# Antibody swaps against a Tox-REase-7 domain

The target is a Tox-REase-7 domain-containing protein from Tsukamurella spumae.

Target sequence: MWLAASDLNPVMHSRSGRAGKTLAQIQRNNAAGLEGANWLARNQYPGAIVDKAKFEIPGLGGRRVDILTQNLTAIEVKTGETAYASVRDQVAKDAILNQGAVQGVRSVEWVFMKSVFTGKGGPDQALINALNAAGIPWKVI

Starting Fv, with heavy chain (HC) and light chain (LC) each numbered sequentially: VH: QVQLQHSGGGLEQPGGSLRISCAASGFTVDEYHMSWVRQAPGKGLQWVSTIYKGGNMTHYADSVRGRFTVSRDTSKNMVYLQMNSLRVEDTALYYCVKQNFYTFFWGQGTLVTVSS VL: DIQMTQSPATLSVSPGETVTLSCRASQSILGVLAWYRHKAGQAPMILVSGFLKRASGAPARFSGSGYGTEFTLTITSLQSEDFAVYYCLQYLLSPYTFGQGTKVEVK

Folding the sequences together gives this model.
């Protein structure tokens, strides 16, 4: 197991301070998120593209989606607890995608998964309100 | 050719109920956000409610939440606005609107009058 | 809710003039704003949408600009049908909200 250069099992060897995530923490989070997206696609969306579909939104730049289904639904997968403040820009881009702004995306959905490390997950109330206001269906699994 | 045909407008008493309808042709109502917009006499435009594409997710203006229900019937290609507990301030010309990011298509509207 | 504020409330101008109408959002809506011309007894006519692009079928004399919270509609060489009420609409987040309107009237 690789952690910020050397640790066995990263939960045991955090560095002091709050300066930021170690490289291992970043890599572990990415792997857990991709593993979640792969599991969801495998179990619920046969033929979906995972991790590789990117779109240019005119006036806003690029948006990589976690899952693109054969029906052109873009699915954002979040692992663990998610605060609106941390994803405000993603919600805004997805509100635009959900209205058909680009060829290749018909609609958007968000799926929240419990973290494999903490057992916790889901949106805060502000994020629920924003997703509802964007017309973006969401669920916790 | 996209068309939106309104029906069901009319006169009601305060506290009464009325359902207005929007028949669509040229597209399928579950593939677009469908909205109701109203204009009271002498007032500006007000967004009333939306039913989002692909499902039954809805959102309402605060002034109508709990009293109005937007729905659709894809087999008839219809959008409905069920208006309960009507108030005089609900008097307006009601428009059905098909929406995507680049374009909006508006019907001609149907008049709802609420007076005692 | 996102509040949309238009200015001026009324604009008195002559045919052939160029005018600029303003719309301000209470929070960023990026570029997700539409402009409408509305004449009494008719459905609103869309002029600008989709990141401030002129809508299909809208006359070339209309152009939109802005980003974030500040937006303008410019009308060059006003025509007789342009004496009407103009609304901005934010449609990033529901409930979608209109500005209160700007009436453009003949001087």
């Amino acid at each position: 197991m690789w952690l910020a250069a050397s640790d066995l099992n990263p939960v045991m060897h955090s560095r002091s301070g709050r300066a930021g995530k170690t490289l291992a923490q970043i890599q572990r989070n990415n792997a857990a998120g991709l593993e979640g997206a792969n599991w969801l696609a495998r179990n619920q969306y046969p033929g979906a593209i995972v991790d590789k579909a990117k779109f240019e939104i005119p006036g806003l730049g690029g948006r990589r989606v976690d899952i693109l289904t054969q029906n052109l639904t873009a699915i954002e997968v979040k692992t663990g607890e998610t605060a609106y403040a941390s994803v405000r820009d993603q919600v805004a881009k997805d509100a635009i995608l959900n209205q058909g702004a680009v060829q290749g995306v018909r609609s958007v959905e968000w799926v929240f998964m419990k973290s494999v490390f903490t057992g916790k997950g889901g949106p805060d109330q502000a994020l629920i309100n924003a997703l509802n206001a964007a017309g973006i269906p969401w669920k916790v699994i | 050719q996209v068309q939106l045909q309104h029906s069901g407008g009319g006169l009601e008493q305060p506290g009464g109920s009325l359902r207005i309808s929007c028949a669509a042709s040229g597209f399928t109502v579950d593939e677009y956000h469908m909205s109701w917009v109203r204009q009271a006499p002498g007032k500006g435009l007000q967004w009333v409610s939306t039913i989002y594409k692909g499902g039954n997710m809805t959102h309402y203006a605060d002034s109508v939440r709990g009293r109005f229900t937007v729905s659709r019937d894809t087999s008839k290609n219809m959008v409905y606005l069920q208006m309960n507990s009507l108030r005089v301030e609900d008097t307006a010309l009601y428009y059905c609107v098909k929406q995507n990011f680049y374009t909006f298509f508006w019907g001609q509207g149907t008049l709802v009058t609420v007076s005692s | 809710d996102i509040q949309m504020t238009q200015s001026p409330a009324t604009l008195s101008v002559s045919p052939g003039e160029t005018v600029t109408l303003s719309c301000r959002a209470s929070q960023s809506i990026l570029g997700v704003l539409a402009w409408y011309r509305h004449k009494a007894g008719q459905a609103p006519m869309i002029l600008v949408s989709g990141f401030l692009k002129r809508a299909s079928g809208a006359p070339a004399r209309f152009s939109g600009s802005g980003y974030g919270t500040e937006f303008t509609l410019t009308i060059t060489s006003l025509q007789s049908e342009d004496f009407a009420v103009y609304y901005c609409l934010q449609y990033l987040l529901s409930p979608y909200t209109f500005g209160q309107g700007t009436k453009v009237e003949v001087k």

Every structure and effect on binding here is a computer prediction, not a measurement.

## CDR-H2 and CDR-L3

What is the binding verdict on HC Y52E with LC L92F and Y96R? In the starting template, HC Tyr52 rests on the target's Gly135, LC Leu92 meets its Ile96, and LC Tyr96 grazes its Gln99.

Prediction: Unfavorable, with much weaker binding. No reliable binding position emerges. Replacing two aromatic rings with charged groups may be costly, since charges resist leaving water, but no one swap can be blamed.

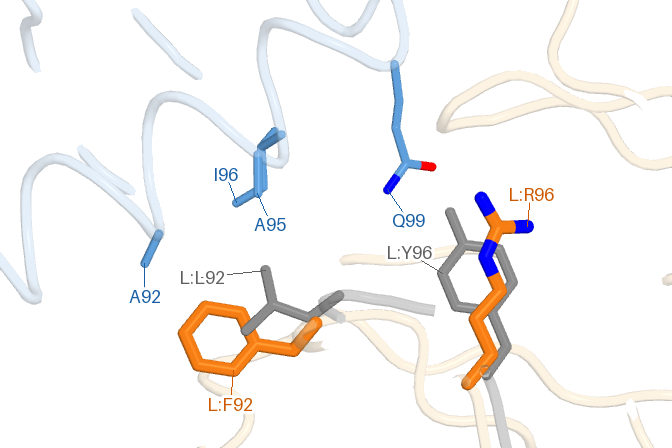
LC L92F and Y96R overlaid on the template's pose near target Ala92, Ala95, Ile96 and Gln99, with old side chains gray, new ones orange and target residues blue. Only one of the repeated predictions is pictured each time, with dashes for its possible hydrogen bonds; only those that persist from model to model count as bonds in the text.

Do HC M57T and H59S with LC Y91L reduce affinity? HC Met57 spans the target's Asn132, Gly135, Ile136 and Pro137, and HC His59 touches its Ala133. LC Tyr91 lies against target Gln99 and hydrogen-bonds to it through the backbone.

Prediction: Yes, they reduce it. The antibody docks differently: HC Thr57 meets target Pro58, HC Ser59 has no lasting contact, and LC Leu91's backbone bonds to target Gln103. The shorter side chains probably cannot fill the original site.

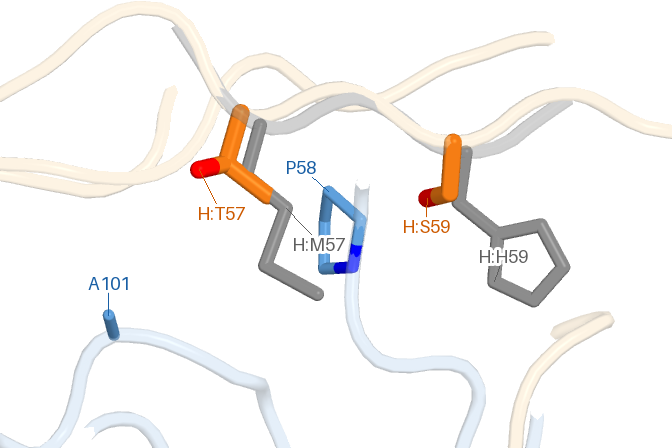
HC M57T and H59S near target Pro58 and Ala101, with the template overlaid on the variant's pose.

## CDR-H3 and the light chain loops

Would you expect HC Y102S with LC S94A to loosen the antibody's hold? HC Tyr102 leans on the target's Ala101 and hydrogen-bonds to its backbone. LC Ser94 touches target Ala133, their backbones sharing a hydrogen bond.

Prediction: Yes, it loosens greatly. Neither replacement keeps a stable contact, and the antibody shifts, pulling HC Met57 off target Asn132 and LC Phe51 off target Ile57 and Leu60. Serine likely falls short of where tyrosine reaches, though the LC swap may contribute.

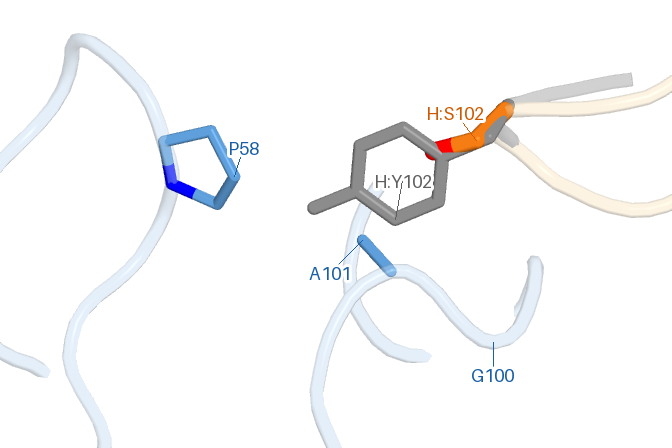
HC Y102S beside target Pro58, Gly100 and Ala101.

Is a variant with HC Y102F and LC F51A likely to gain or lose affinity? HC Tyr102 bonds to target Ala101, while LC Phe51 covers the target's Ile57, Pro58, Leu60 and Ile96.

Prediction: Likely to lose a great deal. The model cannot place the antibody with confidence. One swap removes a hydrogen-bonding hydroxyl and the other a ring covering a hydrophobic patch, so either could be responsible.

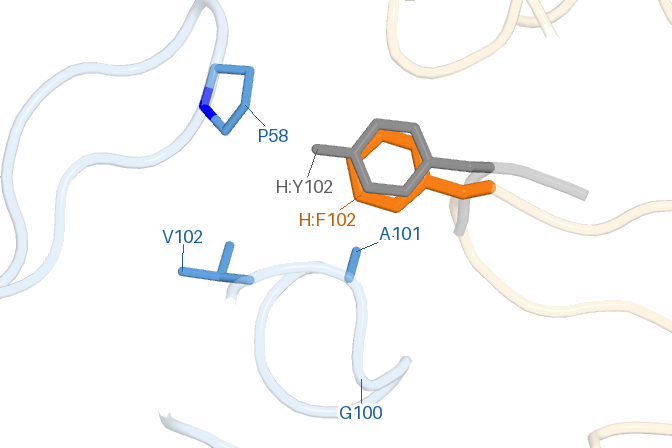
HC Y102F beside target Pro58, Gly100, Ala101 and Val102.

How does binding respond to LC G31N and L92F? LC Gly31 has no regular partner, and LC Leu92 touches the target's Ile96.

Prediction: Favorably, with stronger binding, so this becomes the template. LC Phe92 lies on the target's helix at Ala92 and Ala95, while LC Asn31 makes no lasting contact. LC Phe51 trades target Leu60 for Ala101. Small alanines plausibly leave room for a flat ring, although this step does not separate the two swaps.

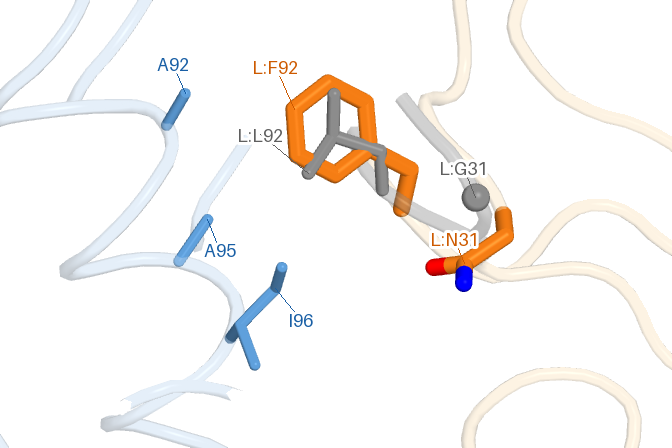
LC L92F and G31N with target Ala92, Ala95 and Ile96.

Do LC Y91W and L93Y lower affinity? LC Tyr91 engages the target's Gln99, and LC Leu93 sits on its Ala133 and Ala134.

Prediction: Yes, sharply. Yet LC Trp91 keeps both interactions with target Gln99, and LC Tyr93 adds target Val91 to the two alanines. LC Phe92 moves from target Ala95 to Ile96, and HC His59 picks up target Ala133. These contacts do not explain the drop.

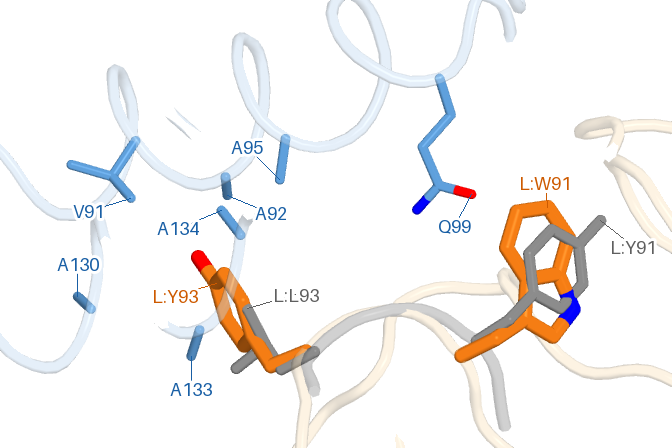
LC L93Y and Y91W among target Val91, Ala92, Ala95, Gln99, Ala130, Ala133 and Ala134.

## CDR-H2 and its neighbors

Would HC D30S, Y32H and G54F loosen the hold? None of the three original residues consistently touches the target.

Prediction: No, they tighten it, and all three enter the template. HC Phe54 settles against the target's Arg106 and Ser107, and HC Gln99 picks up a hydrogen bond to target Gln99. HC Ser30 and His32 make no stable contact. Aromatic rings pair well with arginine, making HC Phe54 a plausible contributor, though it is not tested alone.

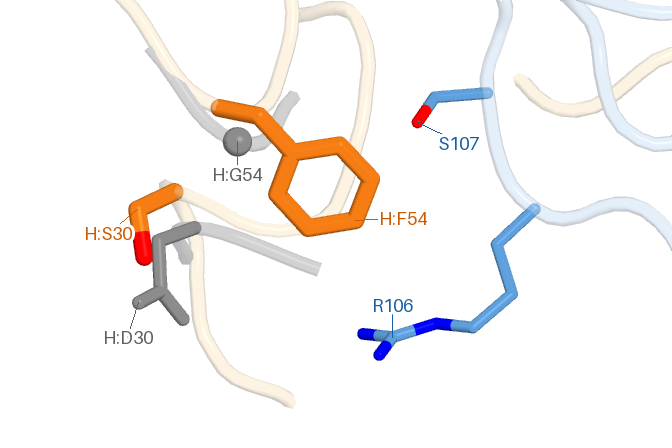
HC G54F and D30S with target Arg106 and Ser107.

Should HC M57F with LC Y91T gain or lose affinity? HC Met57 covers target Asn132 and Gly135 through Pro137, and LC Tyr91 holds target Gln99.

Prediction: Likely to lose heavily. No dependable arrangement is found. A rigid ring may follow the target's loop less well than flexible methionine, or threonine may leave a gap beside target Gln99.

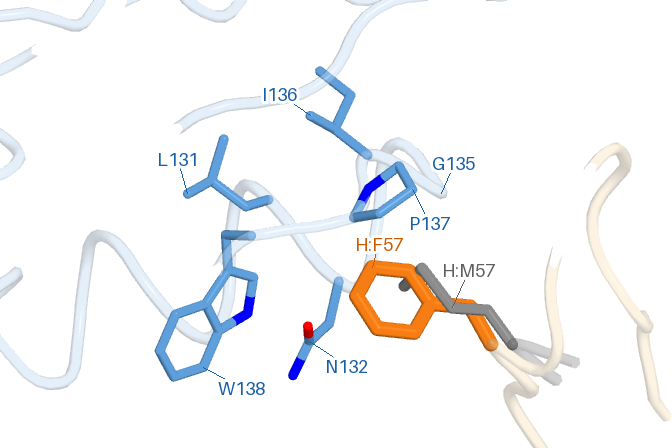
HC M57F beside target Leu131, Asn132 and Gly135 through Trp138.

What is the verdict on HC Y52L and K53S with LC L93W? HC Tyr52 touches target Gly135. HC Lys53 hydrogen-bonds to the backbone of target Asn98 and Arg106 and rests on Ser107. LC Leu93 covers target Ala133 and Ala134.

Prediction: Unfavorable, with far weaker binding. The antibody slides, putting HC Leu52 on target Asn132 and LC Trp93 on target Ala126, while HC Ser53 has no steady partner. HC Phe54 leaves target Ser107, and the bond between the two Gln99 residues breaks. Losing lysine's long reach and adding tryptophan's bulk may both disturb the fit.

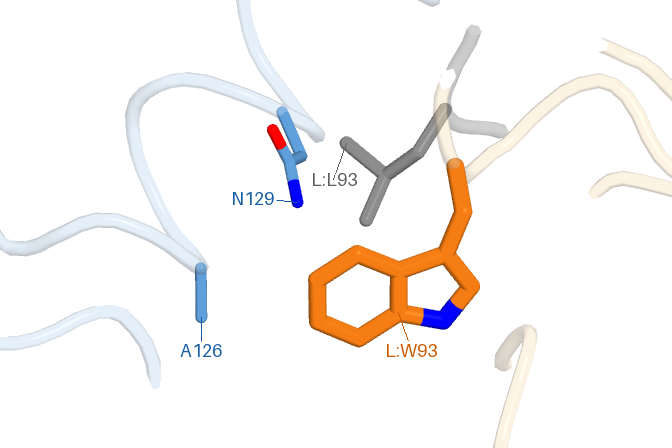
LC L93W near target Ala126 and Asn129, with the template overlaid on the variant's pose.

## The light chain loops and HC position 54

Does LC L33V reduce affinity? LC Leu33 has no consistent contact with the target.

Prediction: No, it leaves affinity about as is, and the template keeps leucine. LC Val33 also stays clear of the target, so this modest hydrophobic change probably leaves the binding surface undisturbed.

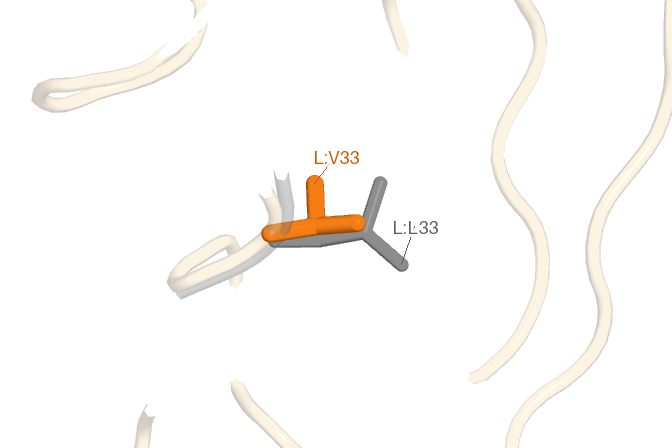
LC L33V, with no target residue near enough to draw.

Would you expect HC F54L and N100M with LC F92N to weaken the grip? HC Phe54 lies on target Arg106 and Ser107, HC Asn100 brushes target Gln99, and LC Phe92 covers target Ala92 and Ala95.

Prediction: Yes, it weakens severely, and the antibody's placement becomes uncertain. Two contacting rings vanish together, and polar asparagine seems a poor match for alanine methyl groups. Each swap's share is unknown.

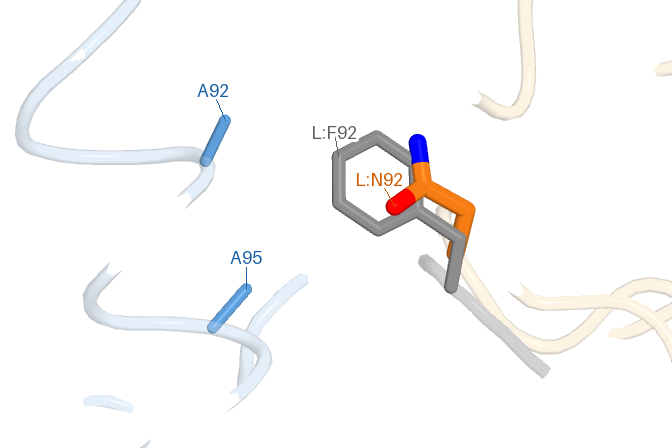
LC F92N overlaid on the template's pose beside target Ala92 and Ala95.

Is affinity likely to rise or fall with HC F54E and LC L93I? HC Phe54 meets target Arg106 and Ser107, and LC Leu93 meets target Ala133 and Ala134.

Prediction: Likely to fall steeply. Glutamate could in principle pair with target Arg106, but no convincing complex forms. The lost ring may matter, as may isoleucine's branching close to the backbone.

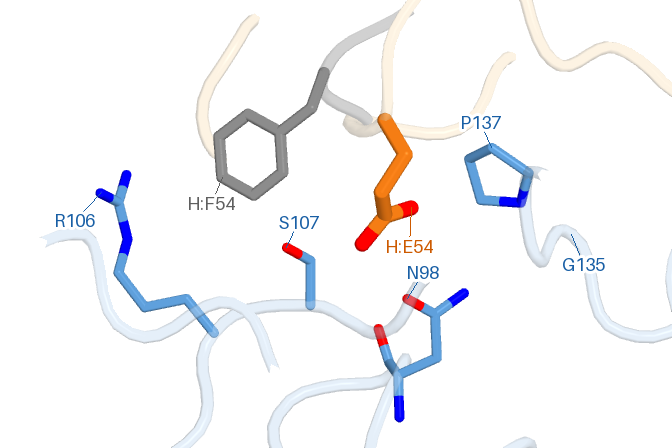
HC F54E overlaid on the template's pose near target Asn98, Arg106, Ser107, Gly135 and Pro137.

What is the binding verdict on LC F51M? LC Phe51 now touches the target's Ile57, Pro58, Ile96 and Ala101.

Prediction: Unfavorable, with weaker binding. LC Met51 retains only target Pro58. This lone swap suggests that being hydrophobic is not enough here, and that a broad ring bridges the patch better than a slender chain.

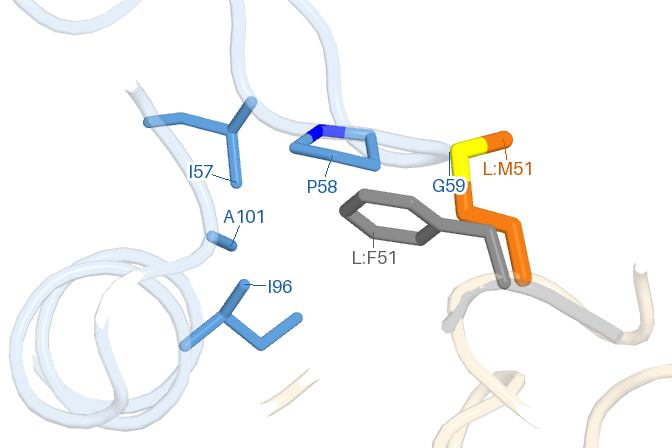
LC F51M with target Ile57, Pro58, Gly59, Ile96 and Ala101.

## CDR-H1, CDR-L1 and nearby loops

Do HC E31G and Y52D reduce affinity? In the template, HC Glu31 forms a salt bridge with target Arg106, and HC Tyr52 rests on target Gly135.

Prediction: Yes, they reduce it. Neither new residue holds a contact. HC Lys53 also loses target Ser107, HC Met57 loses target Ile136, and the two Gln99 residues no longer bond. Removing a charge pair and a ring probably unsettles the neighboring side chains.

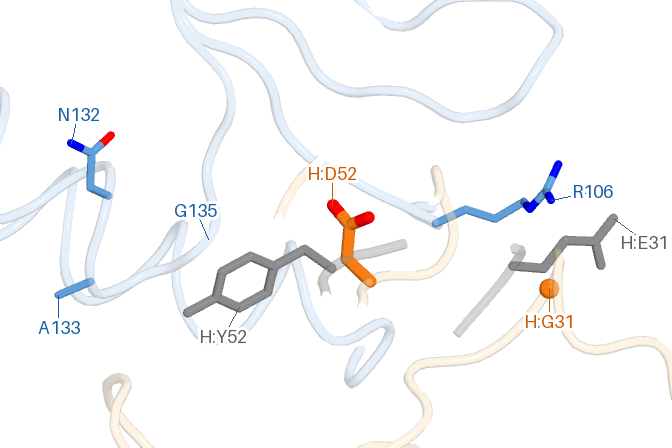
HC Y52D and E31G with target Arg106, Asn132, Ala133 and Gly135.

Would LC L30Y loosen the antibody's hold? LC Leu30 touches the target's Leu60.

Prediction: No, it tightens it, and the swap joins the template. LC Tyr30 keeps target Leu60 and also reaches target Ala92. LC Asn31 now hydrogen-bonds to the backbone of target Pro58, while framework residue LC Tyr67 touches target Gly59 and bonds to its backbone. The larger ring appears to bridge the target's loop and helix, helping seat its neighbors.

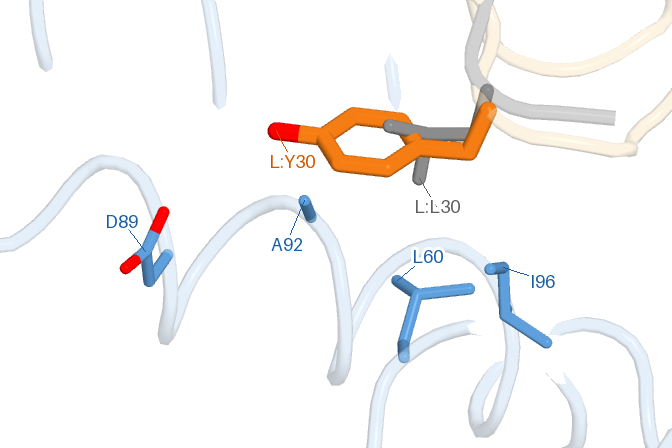
LC L30Y with target Leu60, Asp89, Ala92 and Ile96.

Are HC K53N and Y102T with LC N31E likely to gain or lose affinity? All three original residues hydrogen-bond to the target's backbone: HC Lys53 at Asn98 and Arg106, HC Tyr102 at Ala101, and LC Asn31 at Pro58.

Prediction: Likely to lose a lot, with no trustworthy docking position. The shorter HC side chains may not reach their partners, and a charged glutamate side chain cannot donate a hydrogen bond as asparagine can. The effects cannot be separated.

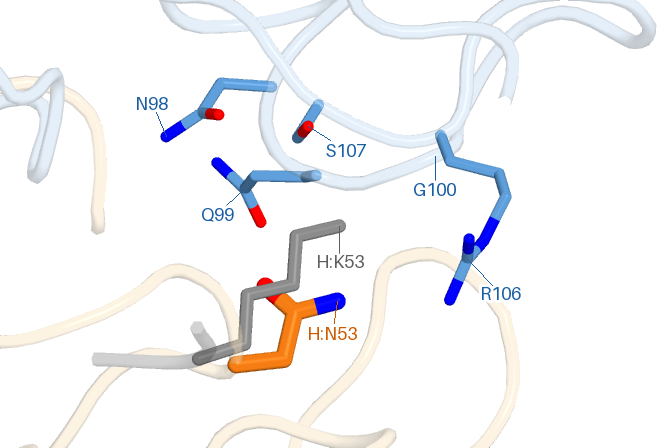
HC K53N overlaid on the template's pose near target Asn98, Gln99, Gly100, Arg106 and Ser107.

## What this target wants

The best design carries HC D30S, Y32H and G54F with LC L30Y, G31N and L92F. Its interface is modelled with confidence, and it is predicted to bind far better than the starting antibody.

Final sequence: VH: QVQLQHSGGGLEQPGGSLRISCAASGFTVSEHHMSWVRQAPGKGLQWVSTIYKFGNMTHYADSVRGRFTVSRDTSKNMVYLQMNSLRVEDTALYYCVKQNFYTFFWGQGTLVTVSS VL: DIQMTQSPATLSVSPGETVTLSCRASQSIYNVLAWYRHKAGQAPMILVSGFLKRASGAPARFSGSGYGTEFTLTITSLQSEDFAVYYCLQYFLSPYTFGQGTKVEVK

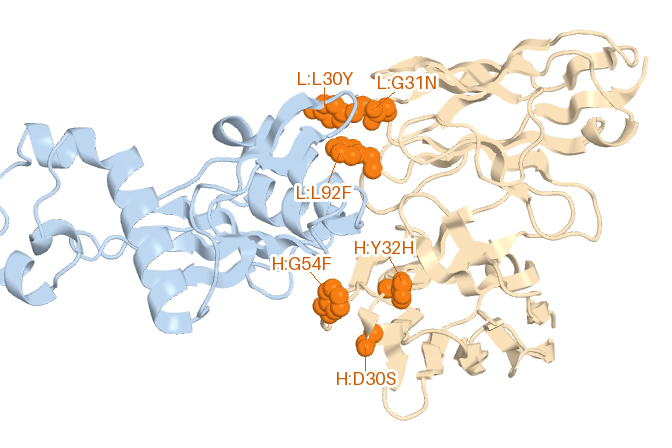
The whole final complex, with the target pale blue, the antibody pale orange and side chains that differ from the start as orange spheres.

The predictions favor aromatic rings over the target's hydrophobic surface. The clearest cases, each tested alone, are LC Tyr30 across target Leu60 and Ala92, and LC Phe51 across target Ile57, Pro58, Ile96 and Ala101. Grouped swaps also support LC Phe92 on target Ala92 and Ala95, and HC Phe54 on target Arg106 and Ser107. HC Phe101 and LC Val32, never varied, add cover for target Ile96.

They also favor side chains that can hydrogen-bond to the target's backbone: HC Lys53, HC Tyr102, LC Asn31 and LC Tyr67. LC Tyr91 and Ser94 bond through their own backbones to target Gln99 and Ala133. Along target Asn132 to Pro137, the preferred set is aromatic HC Tyr52 and His59, flexible HC Met57 and mid-sized, hydrophobic LC Leu93.

The predictions argue against shortening these side chains or replacing contacting rings with charges. Extra bulk is no general answer either, since variants with larger rings at HC 57, LC 91 or LC 93 all bind much more weakly in the model, though always alongside other swaps.